Substitutions in an antibody Fv directed at a YjgF-like protein

The target is a YjgF-like protein, with the sequence: MSLAPVHTADAPAAVGPYSQAIKTDSLVFLSGCIPLVPATMKVIEGGIEEQTEQAFRNFQAVLKESGCQLTDVAKTTVFLQSLGDFAAVNAIYSRVFGDHKPARSCVEVAKLPLGVLFEIEGIAVLPKKA

The starting Fv, numbered sequentially along each chain, is: VH: QVQLKESGPGLVAPSQSLSITCTVSGFSLTNYVVNWVRQPPGKGLEWLGMIRSDGDTYYNSALKSRLSISKDNSKSQVFLKMNSLHTDDTARYYCARNRLTTMAYWGQGTTLTVSS VL: DIQMTQSPASLSASVGETVTITCRASGNIRDYLAWYQQKQGKSPQLLVYYADELADGVPSRFSGSGSGTQYSLKINSLQPEDFGSYYCQHHYSPPFTFGGGTKLEIK

Backbone model:
């Protein structure tokens, strides 16, 4: 078994000692996605709703490059600056995943990178080839 | 509810300076980008520039030497200034707020006529 | 700077027809392409962002597509309220230039 890094320009570049995702033979481990705009590497302007939308856009871009769809996501971990934002985040999360319901943890943290309000990481299962 | 409203002098002589104010409500200028766009009569839209939440400004390259965008966060106002006006600057001027890097909310615009 | 070339400049069509407007970018904008509708005497309104995402309240007869440097707006089954002007704009990185516009007129 070997580990394959994933990279796409459609998500924020990895600017440190990590990959956007790592693929194994059966699983994809996605790094935490924060609300950076890939073209500028700046935090998207706006509040929790805009930040959640952008972080999900980044997450989906890495999923796509990994050969996965949203329905392949088995586990998410959601990090919030404030659990007071949970309802707004949950509305977007539900729209993004639709009828698919990954296992999920959601926690409040002391601080997120660059002072962002939202971060999401995940684990996906690679679809079997036909 | 997000609202933007432009106000300006209406008529200005050539070689003078323009100052247009965009007054916003329903959001904080410390959190959102505001853009300026103009449209000459019967012509297309031209992006003029923007001011980011942190105050950084970006301008249309062809007009950069004549433009200045600033804001007063406490008054919820964004200002467009343009120097050395000539008749080609006659247009409707809009301010618009970003959502997801696109201009989702627009003011009604204000008309500037540059004429002697 | 990235320049946007929009075509056609004008288009005549009948209610019920399907039309397509195109927009070409001078560099790769990675799907950061927006479409705006402007009815005469009104402010522009956002229709599409990220190439194919419909803005809230936009009818499903509008659709965006494309990638890289080539993008299109398609309007199926034209309605009387769809006549007006259409503009593309990239939202990749400043400056955020517009296309030249397309005036859609009733035949």
């Amino acid at each position: 078994m070997s580990l394959a890094p994933v990279h796409t320009a459609d998500a924020p570049a990895a600017v440190g000692p990590y990959s956007q995702a790592i693929k194994t033979d059966s699983l994809v481990f996605l790094s935490g996605c924060i609300p950076l705009v890939p073209a500028t590497m700046k935090v998207i302007e706006g509040g929790i709703e805009e930040q959640t939308e952008q972080a999900f856009r980044n997450f989906q871009a890495v999923l796509k490059e990994s050969g996965c769809q949203l329905t392949d996501v088995a586990k998410t971990t959601v990090f919030l600056q404030s659990l007071g934002d949970f309802a707004a985040v949950n509305a977007i999360y539900s729209r993004v995943f639709g009828d698919h319901k990954p296992a999920r943890s959601c926690v409040e943290v002391a601080k997120l990178p660059l002072g962002v309000l939202f971060e999401i990481e995940g684990i996906a299962v690679l679809p079997k080839k036909a | 509810q997000v609202q933007l409203k432009e106000s300006g002098p209406g008529l200005v002589a050539p070689s003078q300076s323009l100052s247009i104010t965009c007054t916003v409500s329903g959001f904080s200028l410390t959190n959102y980008v505001v853009n300026w766009v103009r449209q000459p009569p019967g012509k297309g839209l031209e992006w003029l520039g923007m001011i980011r939440s942190d105050g950084d400004t970006y301008y249309n390259s062809a007009l950069k030497s004549r433009l200045s965008i600033s804001k007063d966060n406490s008054k919820s106002q964004v200002f467009l200034k343009m120097n050395s006006l000539h008749t080609d600057d006659t247009a409707r001027y809009y301010c618009a707020r970003n959502r997801l890097t696109t201009m989702a909310y627009w003011g009604q615009g204000t008309t500037l006529t540059v004429s002697s | 700077d990235i320049q946007m070339t929009q075509s056609p400049a004008s288009l005549s069509a009948s209610v019920g027809e399907t039309v397509t407007i195109t927009c070409r970018a001078s560099g790769n904008i990675r799907d950061y392409l927006a479409w705006y509708q402007q009815k005469q005497g009104k402010s522009p309104q956002l229709l599409v962002y990220y190439a194919d995402e419909l803005a809230d309240g936009v009818p499903s007869r509008f659709s965006g597509s494309g990638s890289g440097t080539q993008y299109s707006l398609k309007i199926n089954s034209l309605q009387p309220e769809d006549f007006g002007s259409y503009y593309c704009q990239h939202h990749y990185s400043p400056p955020f230039t517009f296309g030249g516009g397309t005036k859609l007129e009733i035949k």

All structures and binding outcomes here are computational predictions, and none has been measured experimentally.

(1) What light-chain p.Tyr32Met/p.Tyr50Asp/p.Tyr92Arg does is sharply reduce predicted binding. In the parent sequence, Tyr50 hydrogen-bonds to target Gln54 and rests against Arg57, Tyr92 packs against target Ala39, and Tyr32 grazes target Val37, Pro38 and Ala39. The mutant cannot be placed reliably on the target, so its contacts are unknown. Removing three aromatic rings at once may strip away too much contact surface.

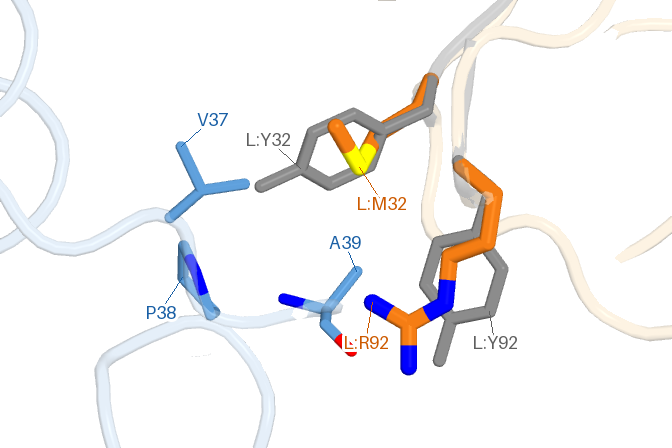
Light-chain p.Tyr92Arg/p.Tyr32Met overlaid on the earlier pose near target Val37, Pro38 and Ala39, with old side chains gray, new ones orange and target residues blue. These views use one predicted model apiece and draw its polar contacts as dashes; the discussion ignores those that don't recur across predictions.

(2) Light-chain p.Ser93Thr/p.Phe96Trp is predicted to stabilize the complex. Ser93 has no persistent target contact, whereas Thr93 brushes target Ala39, and heavy-chain Arg52 gains packing against target Lys42. Neither residue at position 96 engages the target steadily. The added methyl group may suit the small, nonpolar alanine, although the two substitutions cannot be separated. This mutant becomes the parent sequence.

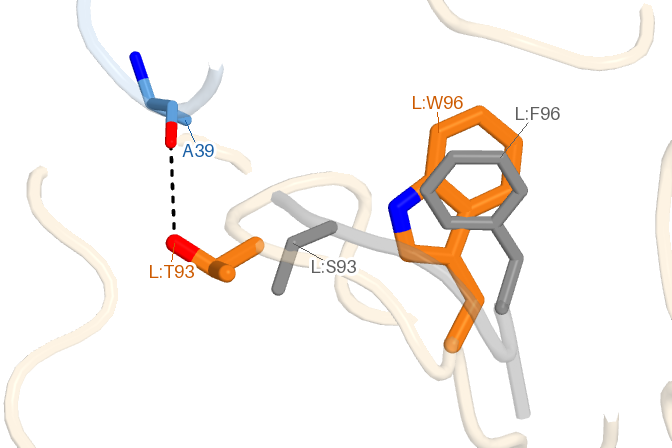
Light-chain p.Ser93Thr/p.Phe96Trp, with target Ala39.

(3) The outcome of heavy-chain p.Asn98Glu/p.Thr102Val with light-chain p.Glu53Asp is an improvement in modelled engagement. Neither heavy-chain position holds a steady target contact before or after, and Asp53, like the longer glutamate, only skims target Arg57. The contacts do not explain the gain. All three substitutions join the parent sequence.

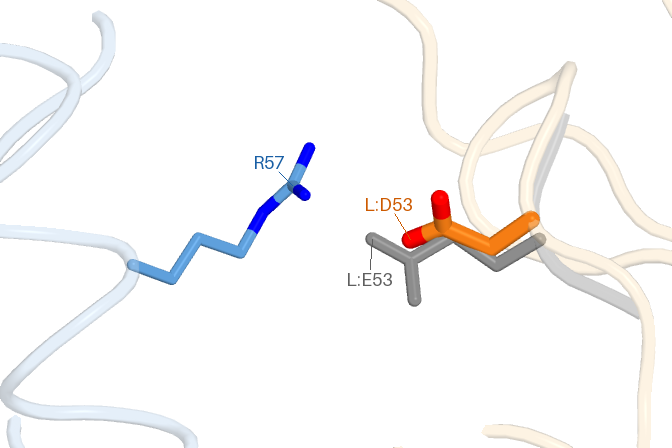
Light-chain p.Glu53Asp, with target Arg57.

(4) The mutant heavy-chain p.Tyr32Trp/light-chain p.Arg30Lys is classified as roughly neutral for predicted affinity. Trp32 preserves packing against target Gly46 and Glu50 but lacks the tyrosine's hydrogen bond to Glu50, while Lys30 retains the salt bridge to target Asp10. Heavy-chain Ser53 loses a backbone hydrogen bond to target Glu45, and heavy-chain Tyr58 loses its bond to target Lys42. New packing of heavy-chain Arg99 against Glu50 may compensate. The parent sequence is retained.

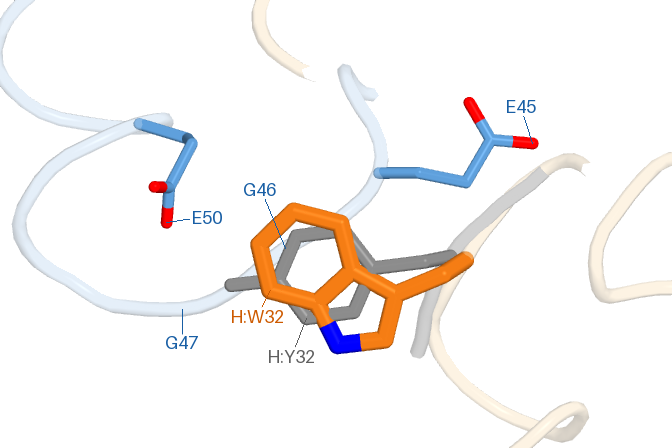
Heavy-chain p.Tyr32Trp, with target Glu45, Gly46, Gly47 and Glu50.

(5) What light-chain p.Arg30Asn/p.Thr93Ser does is reduce predicted binding. Neutral Asn30 gives up the salt bridge to target Asp10, and Ser93 makes only glancing contact with target Ala39, against which the parent's threonine now packs. These losses appear to outweigh a new salt bridge between heavy-chain Arg99 and target Glu53. Neither substitution is kept.

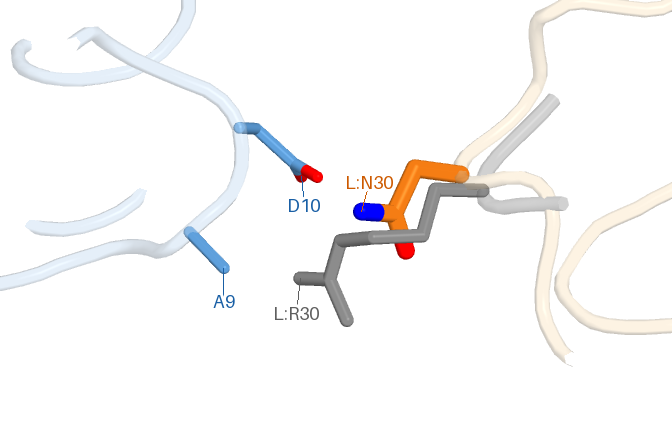
Light-chain p.Arg30Asn, with target Ala9 and Asp10.

(6) Heavy-chain p.Tyr58Trp/light-chain p.Arg30Lys destabilizes the modelled complex. Trp58 lacks the hydroxyl suited to accepting a hydrogen bond from target Lys42, and that contact disappears. Lys30 this time fails to bridge to target Asp10, suggesting that lysine is a less dependable partner than arginine. The heavy-chain Ser53 backbone bond is lost again, while the Arg99 bridge reappears. The parent sequence stands.

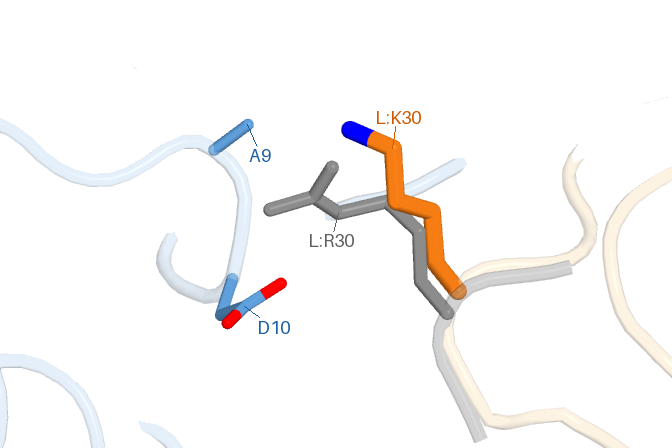
Light-chain p.Arg30Lys, with target Ala9 and Asp10.

(7) The outcome of heavy-chain p.Asn31Asp/light-chain p.Arg30Glu is a large loss of predicted engagement. Asp31 keeps the backbone-to-backbone hydrogen bond with target Gly46, but Glu30 replaces the salt bridge to target Asp10 with two neighboring negative charges. Repulsion is a plausible cause, and Asp31 also adds an acid near an acidic part of the target. Heavy-chain Ser53 loses its backbone bond too, and added contacts from heavy-chain Arg99 and Leu100 do not rescue the mutant, which is discarded.

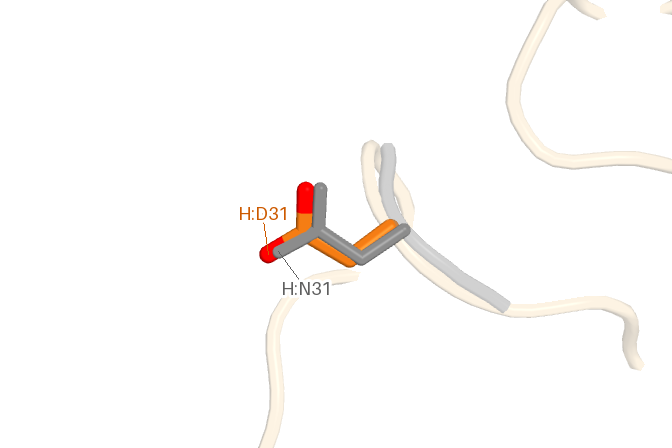
Heavy-chain p.Asn31Asp, with no target residue near enough to be drawn.

(8) The mutant heavy-chain p.Tyr32Phe/light-chain p.Tyr50Glu is classified as strongly affinity-reducing in the prediction. The substitutions remove the hydroxyls that bond to target Glu50 and Gln54, respectively, and no trustworthy pose emerges. Mutant 4 tolerates losing the Glu50 bond, so suspicion falls more on position 50, where an acid again replaces the ring lying against target Arg57. The parent sequence is unchanged.

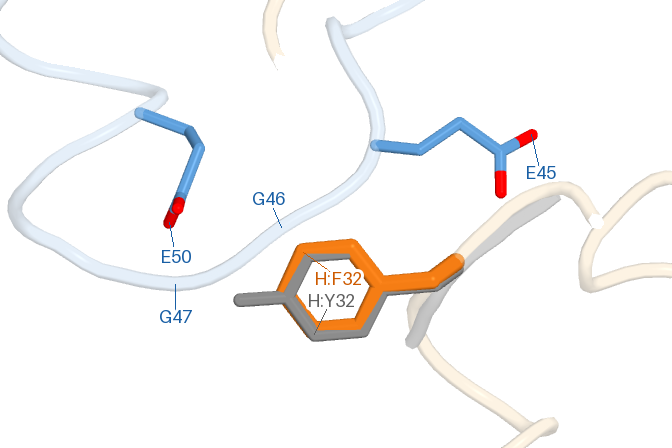
Heavy-chain p.Tyr32Phe, with target Glu45, Gly46, Gly47 and Glu50.

(9) What heavy-chain p.Asn31Tyr with light-chain p.Asp53Glu/p.Tyr92Gln does is lower predicted binding. Tyr31 maintains the backbone bond to target Gly46, Glu53 turns a marginal contact with target Arg57 into a salt bridge, and heavy-chain Arg99 bridges to the target's own Glu53. Gln92, however, scarcely reaches target Ala39. Losing this aromatic packing may cost more than the ion pairs return, and the mutant is set aside.

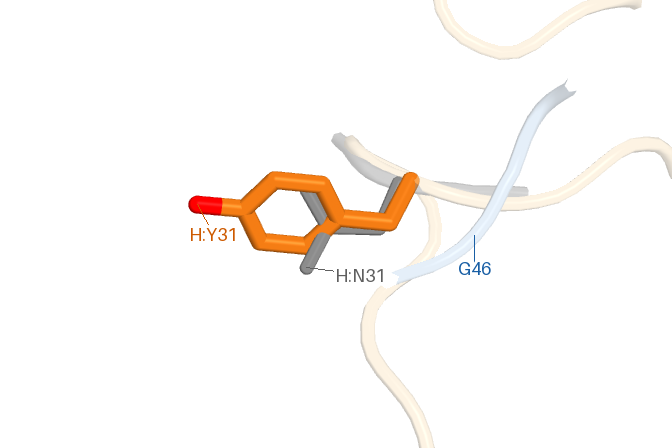
Heavy-chain p.Asn31Tyr, with target Gly46.

(10) Heavy-chain p.Asn31Gln/light-chain p.Tyr50Pro is expected to destabilize the complex. The backbone bond from position 31 to target Gly46 again survives. Pro50 still packs against target Arg57 but cannot hydrogen-bond to Gln54, and may constrain its loop unfavorably. Heavy-chain Arg99 and Leu100 gain contacts with target Glu53 and Ile44, respectively, yet the parent sequence remains ahead.

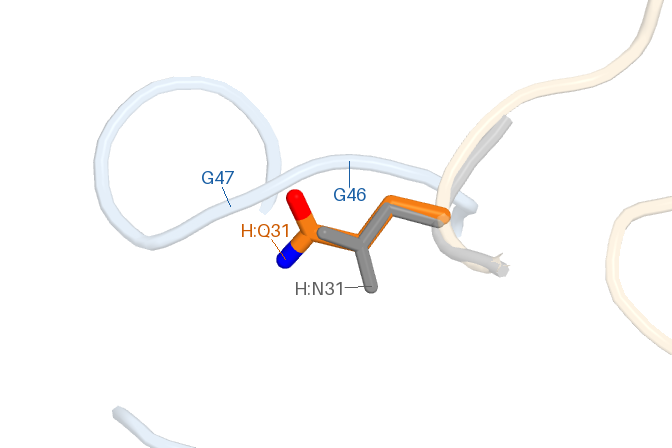
Heavy-chain p.Asn31Gln, with target Gly46 and Gly47.

(11) The outcome of heavy-chain p.Val33Ser/light-chain p.Tyr32Thr is improved predicted engagement. Val33 merely packs against target Glu45, whereas Ser33 hydrogen-bonds to it through both backbone and side chain, and a hydroxyl plausibly suits a carboxylate better than a hydrocarbon does. Thr32 relinquishes only faint contacts with target Val37, Pro38 and Ala39. Heavy-chain Arg99 gains contacts with target Glu50 and Glu53, and Leu100 with Ile44, but these also arise in unsuccessful mutants. Both substitutions enter the parent sequence.

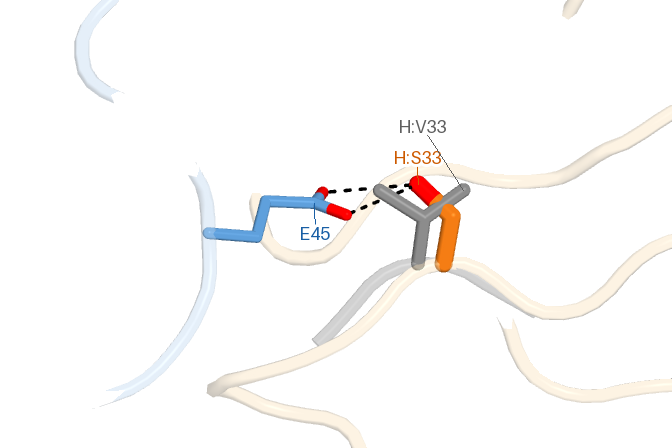
Heavy-chain p.Val33Ser, with target Glu45.

(12) The mutant heavy-chain p.Thr101Asp/light-chain p.Tyr50Trp is classified as approximately neutral for computed affinity. Trp50 extends the tyrosine's packing from target Arg57 to Glu53 and Gln54. Conversely, charged Asp101 loses the threonine's packing against nonpolar target Val37, and light-chain Asp53 loses the salt bridge it makes to Arg57 in the current parent. These effects may cancel, and neither substitution is adopted.

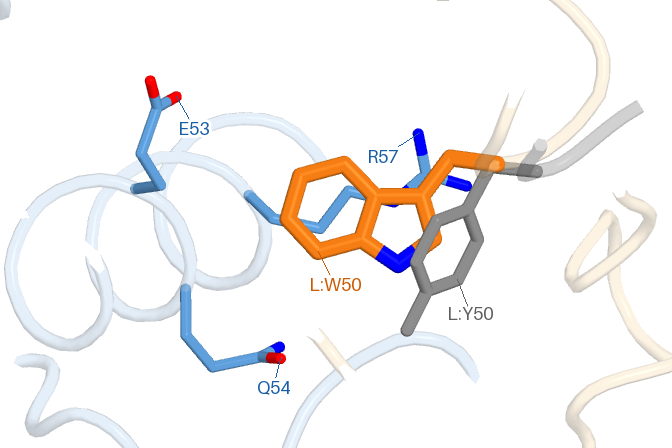
Light-chain p.Tyr50Trp, with target Glu53, Gln54 and Arg57.

(13) What heavy-chain p.Arg99Tyr/light-chain p.Arg30Pro does is greatly weaken predicted binding. Tyr99 still packs against target Glu50 but forfeits the salt bridges to Glu50 and Glu53. Pro30 loses both the bridge to target Asp10 and the packing against Ala9. Removing positive charge from two acidic sites probably accounts for the decline, and the parent sequence is kept.

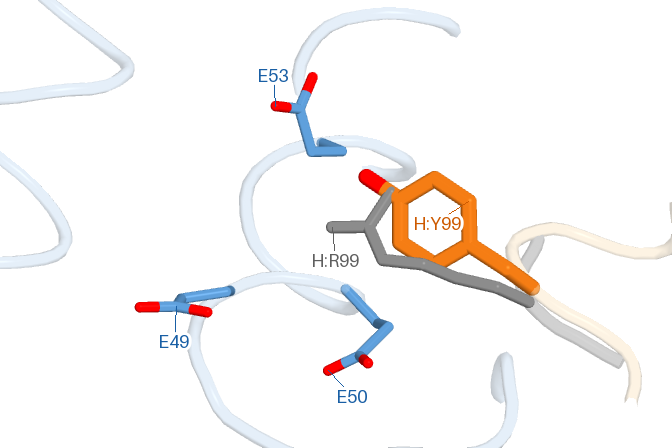
Heavy-chain p.Arg99Tyr, with target Glu49, Glu50 and Glu53.

(14) Heavy-chain p.Arg52Ser/p.Arg97Glu with light-chain p.Asp53Pro severely destabilizes the predicted complex. Ser52 removes a like charge near target Lys42 but sacrifices the salt bridge to Glu45. Glu97 loses a slight contact with target Glu50, and Pro53 loses the bridge to target Arg57. Heavy-chain Tyr58 also releases Lys42, and Arg99 loses its Glu50 packing and Glu53 bridge. The damage seems spread across the charge network, and the mutant is rejected.

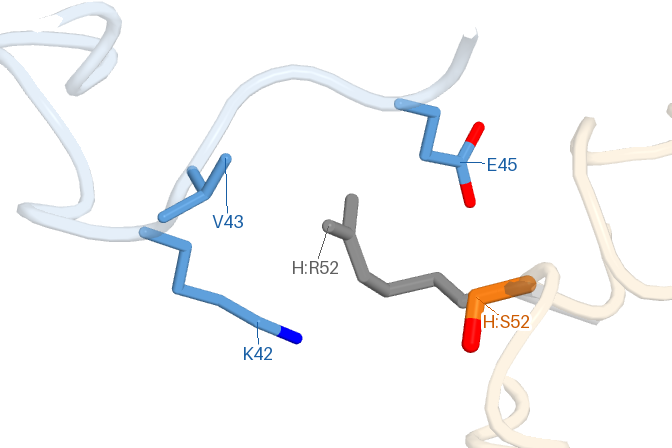
Heavy-chain p.Arg52Ser, with target Lys42, Val43 and Glu45.

The best design is mutant 11, which carries heavy-chain p.Val33Ser/p.Asn98Glu/p.Thr102Val and light-chain p.Tyr32Thr/p.Glu53Asp/p.Ser93Thr/p.Phe96Trp. It has a confidently modelled interface and is predicted to bind far better than the starting Fv. Its sequence is: VH: QVQLKESGPGLVAPSQSLSITCTVSGFSLTNYSVNWVRQPPGKGLEWLGMIRSDGDTYYNSALKSRLSISKDNSKSQVFLKMNSLHTDDTARYYCARERLTVMAYWGQGTTLTVSS VL: DIQMTQSPASLSASVGETVTITCRASGNIRDTLAWYQQKQGKSPQLLVYYADDLADGVPSRFSGSGSGTQYSLKINSLQPEDFGSYYCQHHYTPPWTFGGGTKLEIK

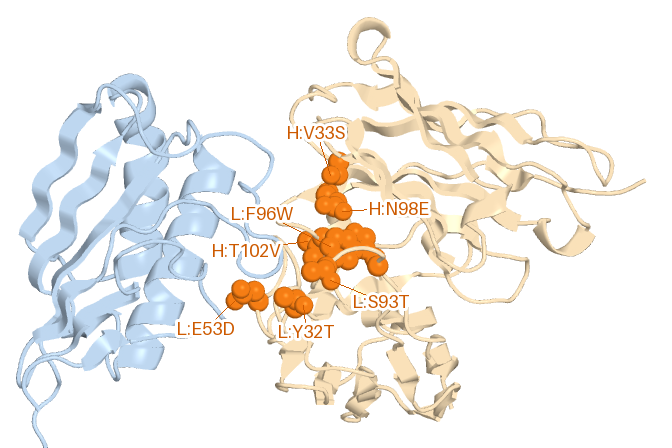
The final complex, with the target pale blue, the binder pale orange and side chains differing from the start as orange spheres.

The predictions favor a binder that complements the target's charges, although no substitution is tested alone. On the heavy chain, this means hydroxyls at positions 33 and 53 and arginine at 52 for target Glu45, arginine at 99 for Glu50 and Glu53, and Asp56 and Tyr58 for Lys42. An aromatic ring at 32 covers target Gly46 and Glu50, while Leu100 and Thr101 meet Ile44 and Val37. On the light chain, the predictions favor arginine at 30 for target Asp10, a large aromatic at 50 and an acid at 53 for Arg57, and Tyr92 and Thr93 against Ala39. They disfavor removing the interface arginines, placing an acid opposite Asp10, and replacing light-chain Tyr50 or Tyr92 with nonaromatic residues.